Biochemist: We have a nanobody and its target, a DUF3303 domain-containing protein.

The target's sequence: MPYLLVNIYFPPHKGQEIGKKTLEVFQKFPEDPSIAKRVLQGAVMRTKNGILSMSVSEIPEGKLEEAIDRTNELLDAFSEIEGVNAEVLTVATLVEAMEMIGLKMPS

The starting nanobody: EVQLLESGGGLVQPGGSLRLSCAASGFTFDDFYDSWVRQAPGKGPEWVSAIFEAFDFTDYADSVKGRFTISRDNSKNTLYLQMNSLRAEDTAVYYCAKDSFAFAGPASYRGQGTLVTVSS

Backbone model:
Amino acid sequence: MPYLLVNIYFPPHKGQEIGKKTLEVFQKFPEDPSIAKRVLQGAVMRTKNGILSMSVSEIPEGKLEEAIDRTNELLDAFSEIEGVNAEVLTVATLVEAMEMIGLKMPS
Amino acid sequence: EVQLLESGGGLVQPGGSLRLSCAASGFTFDDFYDSWVRQAPGKGPEWVSAIFEAFDFTDYADSVKGRFTISRDNSKNTLYLQMNSLRAEDTAVYYCAKDSFAFAGPASYRGQGTLVTVSS
Repeated sequence: MPYLLVNIYFPPHKGQEIGKKTLEVFQKFPEDPSIAKRVLQGAVMRTKNGILSMSVSEIPEGKLEEAIDRTNELLDAFSEIEGVNAEVLTVATLVEAMEMIGLKMPS
Repeated sequence: EVQLLESGGGLVQPGGSLRLSCAASGFTFDDFYDSWVRQAPGKGPEWVSAIFEAFDFTDYADSVKGRFTISRDNSKNTLYLQMNSLRAEDTAVYYCAKDSFAFAGPASYRGQGTLVTVSS
């Protein structure tokens, strides 16, 4: 099963626009475990590139294209806000996923 | 083993006040999108309020603006809803929710709810 990583960098000075859009996104795009199972619970942190929202999901067999399509639809909702940048990556293992987003697995 | 536990509901007269609490456990990161949702008897769920501290953002449904205040105490990992000037139409089961971005949409956690009854 592949893992899907979604990193979204938000400009810190546009918090009201981002907050409002985030509320719309959460209402419009409820979680669908049939196409993705959440692995990393909400990691939001300040970085040199803005406020980073990280997610890692495990994708059921045969669902990767549908999963990417829904992710791009979600990210399009943020495209109206100048300075929002996103990365969508696929990897084969959980360890690879965590290393790509800068987290190290314990031990 | 994420858990959300609502409390603070009860019976109150119109014009009264209540403070709801939502204690969270099993989370390892500080910033989530926290919200309150309510469901009146025989009706569908209605969004009430949300807070996303990372963006210094709060918002309210028009029906509660000026009467309700959402807040969070990060040291206790607890979400609050201060409800003032309560009305009969505020009668509902109140749920807290925590959301974070996940692939394909936010992952949502909900508590069991706490009943608020506004009645003479």

How does this design sit on the target?

Structural biologist: All the structures and binding outcomes here are computed predictions, not measurements. Numbering runs sequentially along each chain, without an antibody scheme.

The binder's CDR3 puts F101 among target F10, T22, F26 and F78, and F103 against target L4, V6 and S57. In CDR2, F55 meets target F10, G15, I18 and I51, while F57 lies along the target helix at Q16, G19 and K20. In CDR1, Y33 rests farther along that helix, and F29 covers target L40 and A43. This design is our first template, and a variant replaces the template only by improving on it.

Biochemist: What happens with Y33F, F52Q, F57L and A104V?

Structural biologist: The calculation strongly disfavors them. Binder Y33, F52 and F57 line the target helix between Q16 and F26, while A104 touches target I35 and hydrogen-bonds through its backbone to target R70. The variant has no reliable pose, so its contacts are unknown. Losing two rings may leave the helix poorly covered.

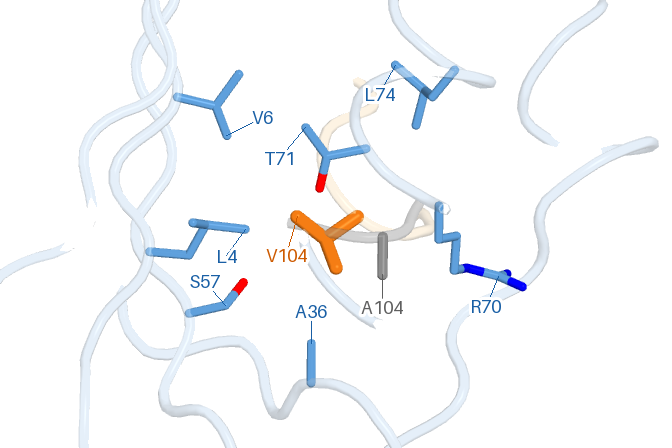
A104V near target L4, V6, R70 and T71, with the old side chain gray, the new one orange and target residues blue. Only one of the repeated predictions is pictured each time, with dashes for its possible hydrogen bonds; the description keeps to bonds found in a majority of the models.

Biochemist: And F101Y, F103R, P106A and S108E, all in CDR3?

Structural biologist: They are heavily disfavored too. Both phenylalanines occupy largely hydrophobic sites, P106 leans on target F26, and S108 grazes target E31. The variant cannot be placed with confidence, but a hydroxyl and a charge could be costly in those greasy sites.

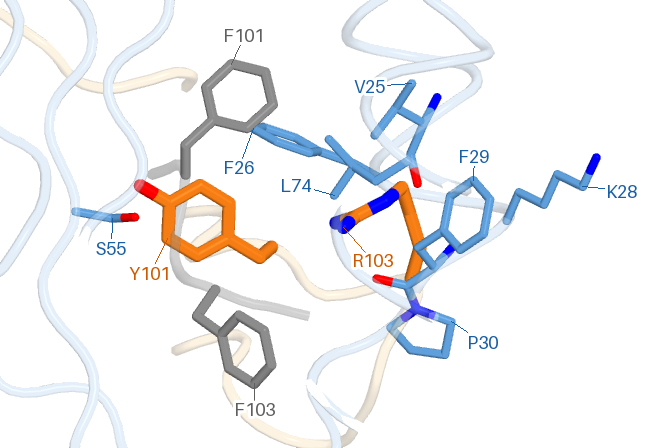
F101Y and F103R on the template's pose, near target V25, F26, F29 and L74.

Biochemist: How about F29S with F57H?

Structural biologist: That pair is disfavored by a wide margin. No dependable pose emerges. Serine would offer target L40 and A43 little nonpolar surface, and histidine is a more polar cover for the helix around target G19. Either could be responsible.

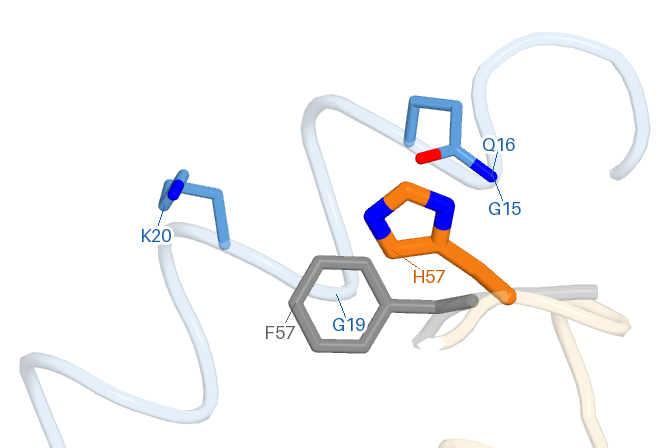
F57H on the template's pose, beside target G15, Q16, G19 and K20.

Biochemist: What of F29L, F32R, F101H and G105I?

Structural biologist: The calculation disfavors the set sharply. In the template, binder F32 just brushes target G42, and binder G105 brushes target F29 and L74. The new arrangement is uncertain, though histidine at 101 may be too polar for target F10, F26 and F78.

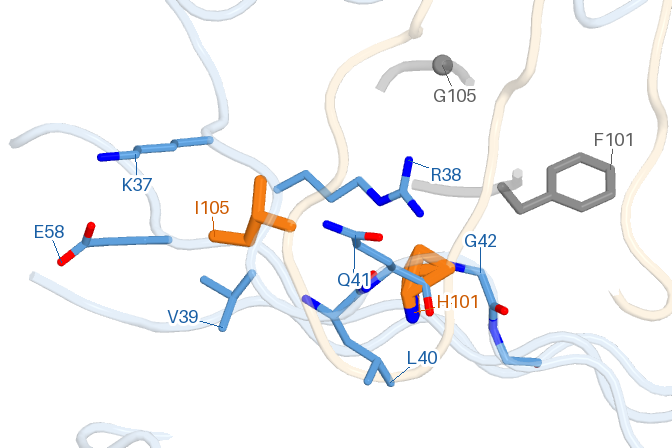
F101H and G105I on the template's pose, near target R38, L40, Q41 and G42.

Biochemist: Suppose the edits are A104M and Y109Q?

Structural biologist: They are strongly disfavored. Methionine may crowd alanine's spot beside target I35 and R70, while glutamine replaces a tyrosine that lies against target R38 and hydrogen-bonds to target Q41. Without a trustworthy pose, neither explanation can be checked.

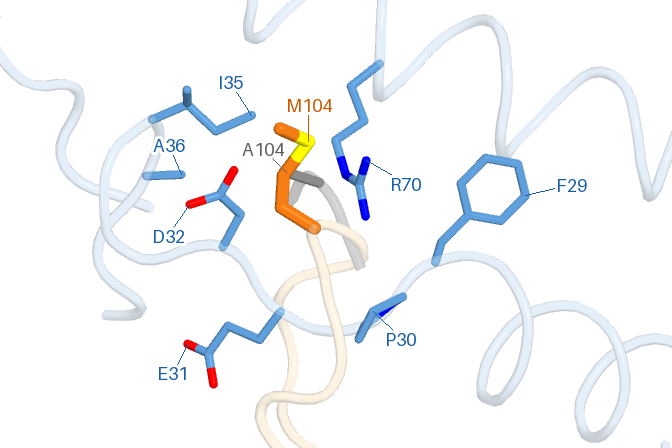
A104M on the template's pose, near target D32, I35, A36 and R70.

Biochemist: How do F32N, F52T, S100D and F101M fare?

Structural biologist: They are greatly disfavored. Three aromatic rings go at once, and the serine that hydrogen-bonds to the backbone of target G42 becomes charged. Lost hydrophobic packing is a plausible cause, although the variant's own contacts are unresolved.

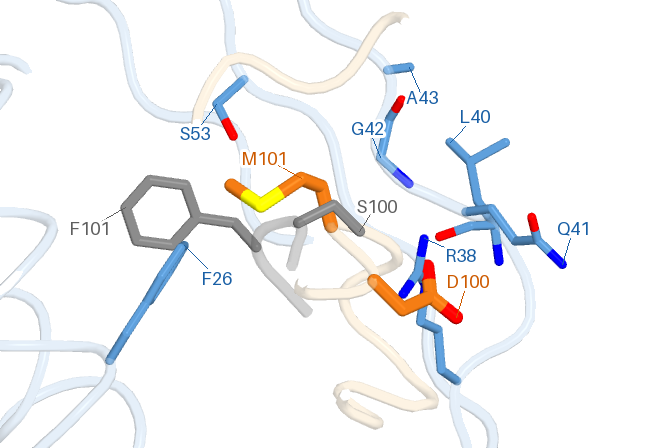
F101M and S100D on the template's pose, near target F26, Q41, G42 and S53.

Biochemist: And A102Y with Y109E?

Structural biologist: The calculation heavily disfavors this variant. Binder A102 lightly touches target R38, S55 and S57, which need not mean there is room for tyrosine. Glutamate at 109 might in principle pair with target R38, but it sacrifices the ring, and no clear pose results.

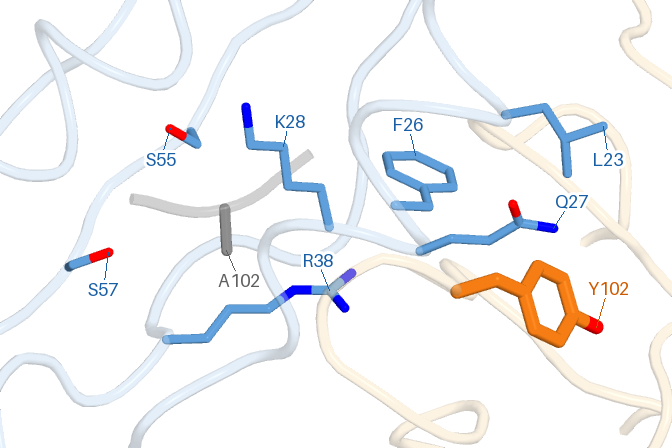
A102Y on the template's pose, with target F26, R38, S55 and S57.

Biochemist: What about F55L and F57W in CDR2?

Structural biologist: These are sharply disfavored, with no settled placement. Both residues stay hydrophobic, so shape may be the issue. Leucine could underfill the site at target F10, I18 and I51, or tryptophan could be too broad against the helix.

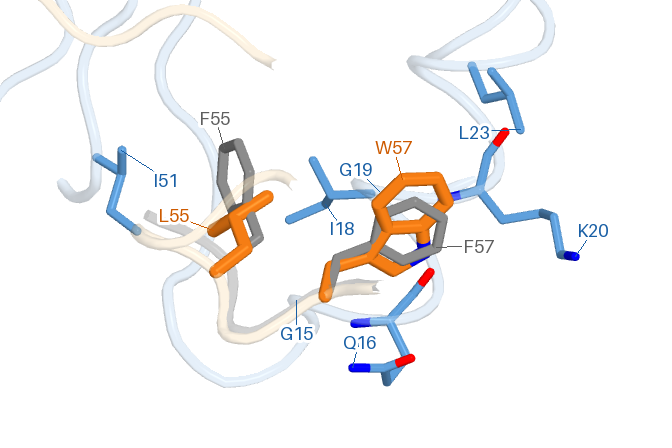
F55L and F57W on the template's pose, near target Q16, I18, G19, K20 and I51.

Biochemist: And F57L together with S100N?

Structural biologist: Again the variant is strongly disfavored, and its pose is uncertain. Leucine lacks the flat face that covers target G19, and asparagine may not reproduce serine's bond to target G42. Each replacement of binder F57 comes with other edits, so its importance is only suggested.

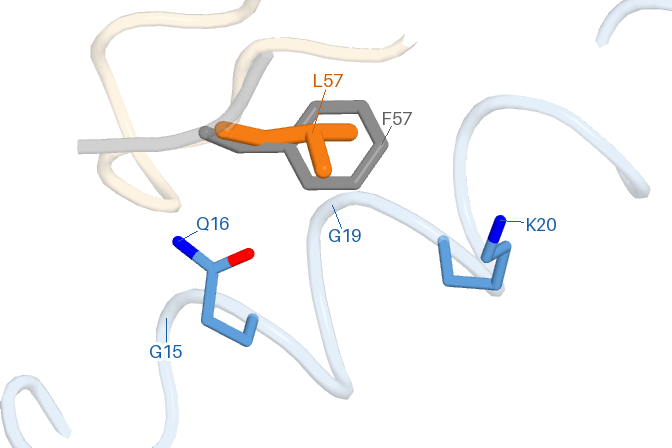
F57L on the template's pose, beside target G15, Q16, G19 and K20.

Biochemist: What do F52L, A54F, S100G and F103P give?

Structural biologist: The calculation favors them, and all four enter the template. In CDR2, alanine at 54 hardly reaches target V44 and I51, whereas phenylalanine settles against both, plus M45 and R46. L52 keeps the contact with target T22. In CDR3, G100 gives up the hydrogen bond to target G42, and P103 retains target L4 and S57 while trading V6 for A67.

Elsewhere, binder F32 gains target F10, T22 and S53, binder D59 loses its salt bridge to target K20, and binder F101 leaves target T22. Covering the hydrophobic strand surface with F54 is an attractive explanation, but no edit is isolated.

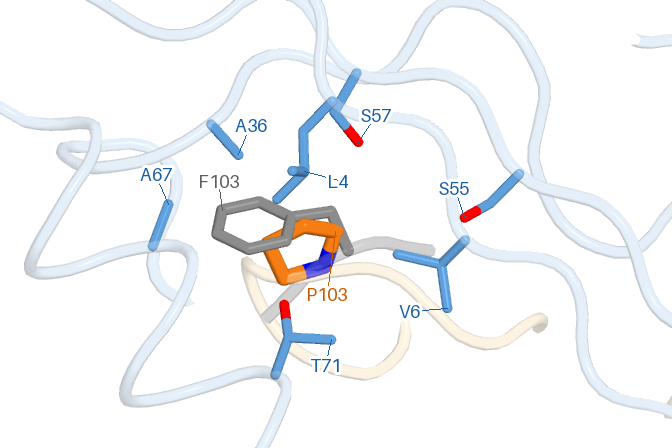
F103P among target L4, V6, S55, S57 and A67.

Biochemist: From that template, what about F29D and F54A?

Structural biologist: The pair is heavily disfavored and has no reliable pose. It removes one ring from target L40 and A43 and another from the patch around target V44 and I51. That fits a need to cover these strands, without showing which ring matters more.

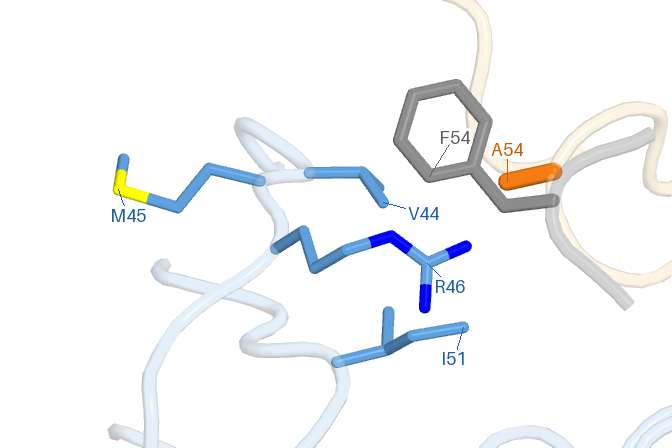
F54A beside target V44, M45, R46 and I51.

Biochemist: How about D30W, D56N, G105Q and S108Y?

Structural biologist: The calculation disfavors them by a large margin. In the template, binder D30 pairs backbone to backbone with target V44, D56 has a backbone hydrogen bond to target Q16, and G105 and S108 make only glancing contacts. Three larger side chains may disturb the fit, but the uncertain pose leaves the cause open.

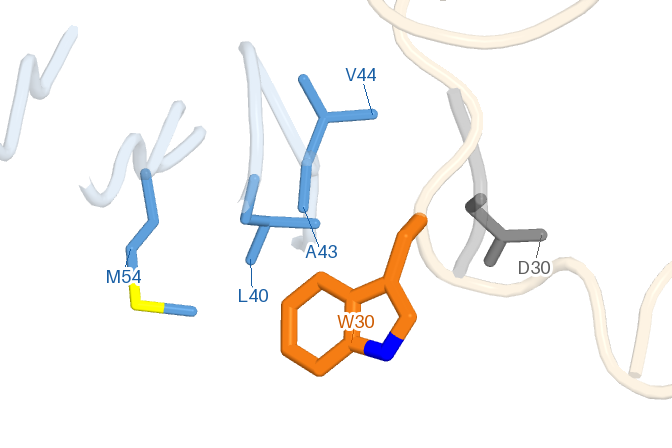
D30W near target L40, A43, V44 and M54.

Biochemist: And L52F, P103F, A104F and G105L?

Structural biologist: They are strongly disfavored, with no credible placement. Two edits restore starting residues. The others add bulk at G105 and at A104, which in this template nestles against target D32 and A36, sharing a backbone hydrogen bond with D32. Three consecutive large residues may be too much for this stretch of CDR3.

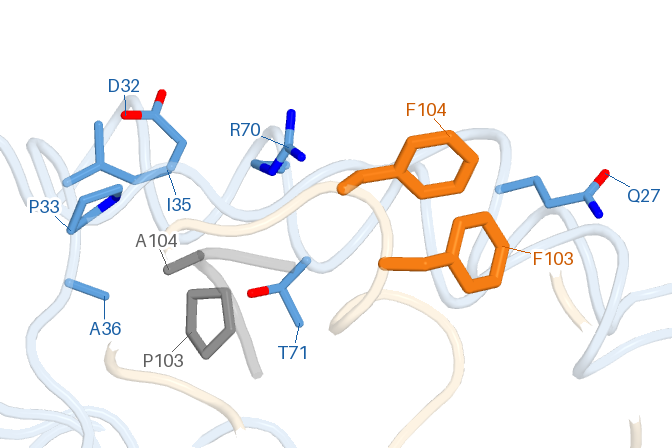
P103F and A104F on the template's pose, near target D32, I35, A36 and R70.

Biochemist: What happens with Y33L and D99G?

Structural biologist: This variant is favored by the calculation and becomes the template. L33 keeps target L23 and F26 but lets go of T22. Where D99 rests against target F26, glycine only skims F26 and Q41. Meanwhile binder P103 gains target S55 and V56, and binder A104 exchanges target A36 for A67. Removing a charge beside an aromatic ring, or letting CDR3 settle differently, may help, though the two edits cannot be separated.

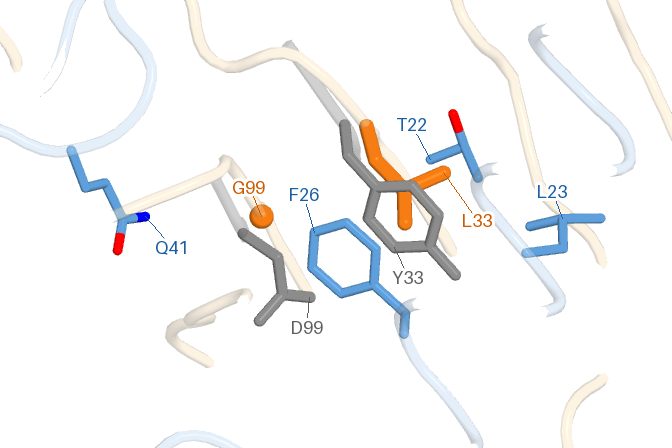
Y33L and D99G with target T22, L23, F26 and Q41.

Biochemist: What about K98R and S108N in CDR3?

Structural biologist: They are sharply disfavored. K98 grazes target Q41, while arginine finds no lasting partner. N108 turns a light touch on target R38 into a hydrogen bond, but binder F32 loses target S53, and P103 loses target S55 and V56. The lost packing may outweigh the new bond.

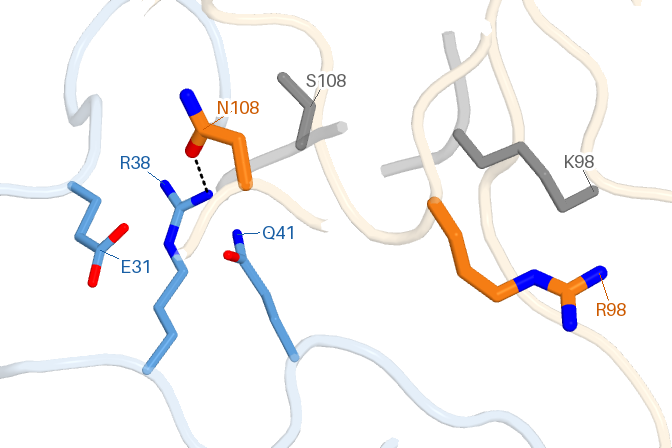
S108N and K98R with target E31, R38 and Q41.

Biochemist: And F29Y with L52V?

Structural biologist: The calculation is about indifferent, so the template stays. Tyrosine at binder 29 covers target L40, A43 and M105 just as phenylalanine does, suggesting either ring serves. The shorter V52 nearly loses target T22, which binder L33 picks up. Binder F55 gains target P12 and F32 loses target S53, so the shifts may cancel.

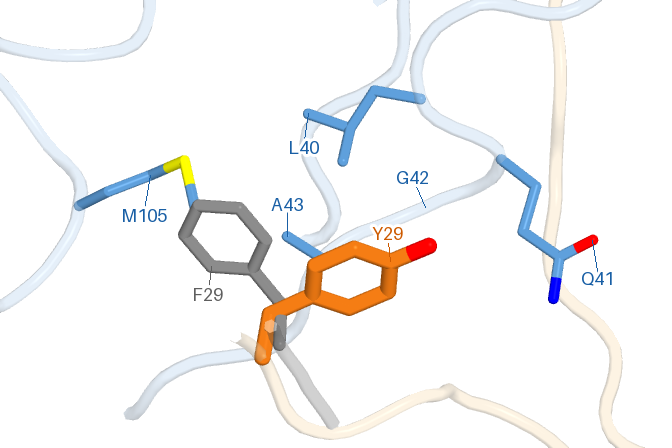
F29Y beside target L40, A43 and M105.

Biochemist: How do G100A and A107I compare?

Structural biologist: They come out roughly level with the template and are not kept. A100 still only skims target F26, and position 107 moves from target E31 and R38 to V39. Binder F29 leaves target L40, A43 and M105 for G42, while binder D30 gains target A43 and a backbone hydrogen bond with G42. This looks like an even trade.

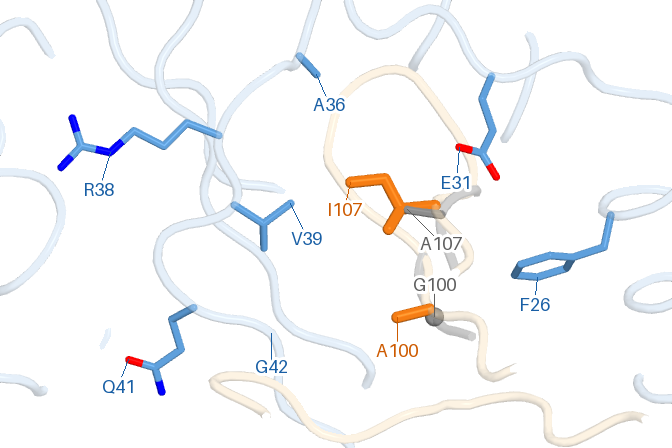
A107I and G100A with target F26, E31, R38 and V39.

Biochemist: And F29D with A102D?

Structural biologist: The calculation disfavors them, leaving the template unchanged. D102 turns alanine's faint contacts into a salt bridge with target R38 and a hydrogen bond to target S57. However, D29 holds none of the ring's contacts, binder L33 loses target L23, and P103 loses target S55 and V56. The polar gains apparently fail to repay the lost packing.

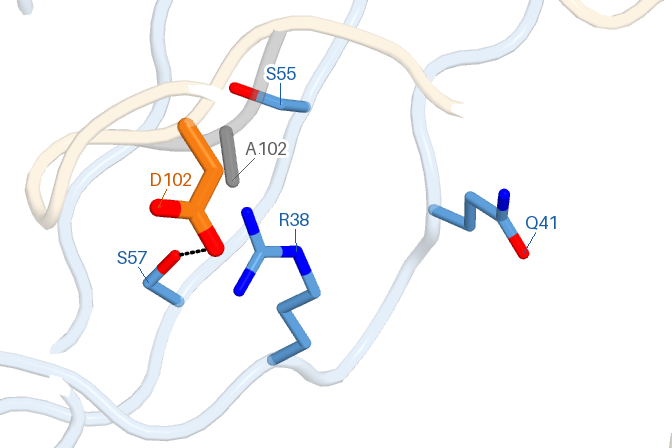
A102D with target R38, Q41, S55 and S57.

Biochemist: Which design is best overall?

Structural biologist: The one carrying Y33L, F52L, A54F, D99G, S100G and F103P. The calculation strongly favors it over the start, with moderate confidence in its predicted interface.

Its sequence: EVQLLESGGGLVQPGGSLRLSCAASGFTFDDFLDSWVRQAPGKGPEWVSAILEFFDFTDYADSVKGRFTISRDNSKNTLYLQMNSLRAEDTAVYYCAKGGFAPAGPASYRGQGTLVTVSS

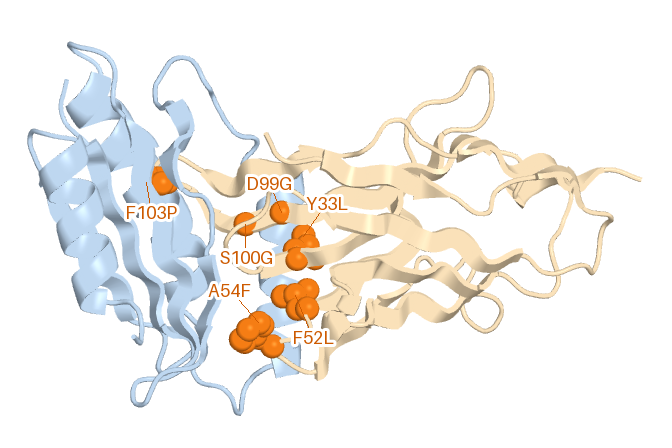
The whole final complex, with the target pale blue, the binder pale orange and side chains that differ from the start as orange spheres.

Biochemist: So what does this target want from a binder?

Structural biologist: The predictions favor broad hydrophobic coverage, much of it aromatic. Binder F101 sits among target I8, F10, F26, L74 and F78, with binder F32 and F55 also reaching target F10. Binder F54 covers the strand surface around target V44 and I51, and phenylalanine or tyrosine at binder 29 suits target L40 and A43. Along the target helix from Q16 to F26, the favored design has a ring at binder 57 and leucines at 33 and 52.

Around binder F101, the predictions favor compact residues: glycine at 99, glycine or alanine at 100, proline at 103 against the target's strands, alanine at 104 and glycine at 105. Binder Y109 adds a ring against target R38 and Q41, while the backbones of binder D30, D56, F101 and A104 supply hydrogen bonds.

The predictions argue against swapping the interface rings for small or charged side chains, adding bulk at 104 and 105, or gaining a polar contact at the expense of packing. Because the edits come in groups, each single-position preference remains an inference.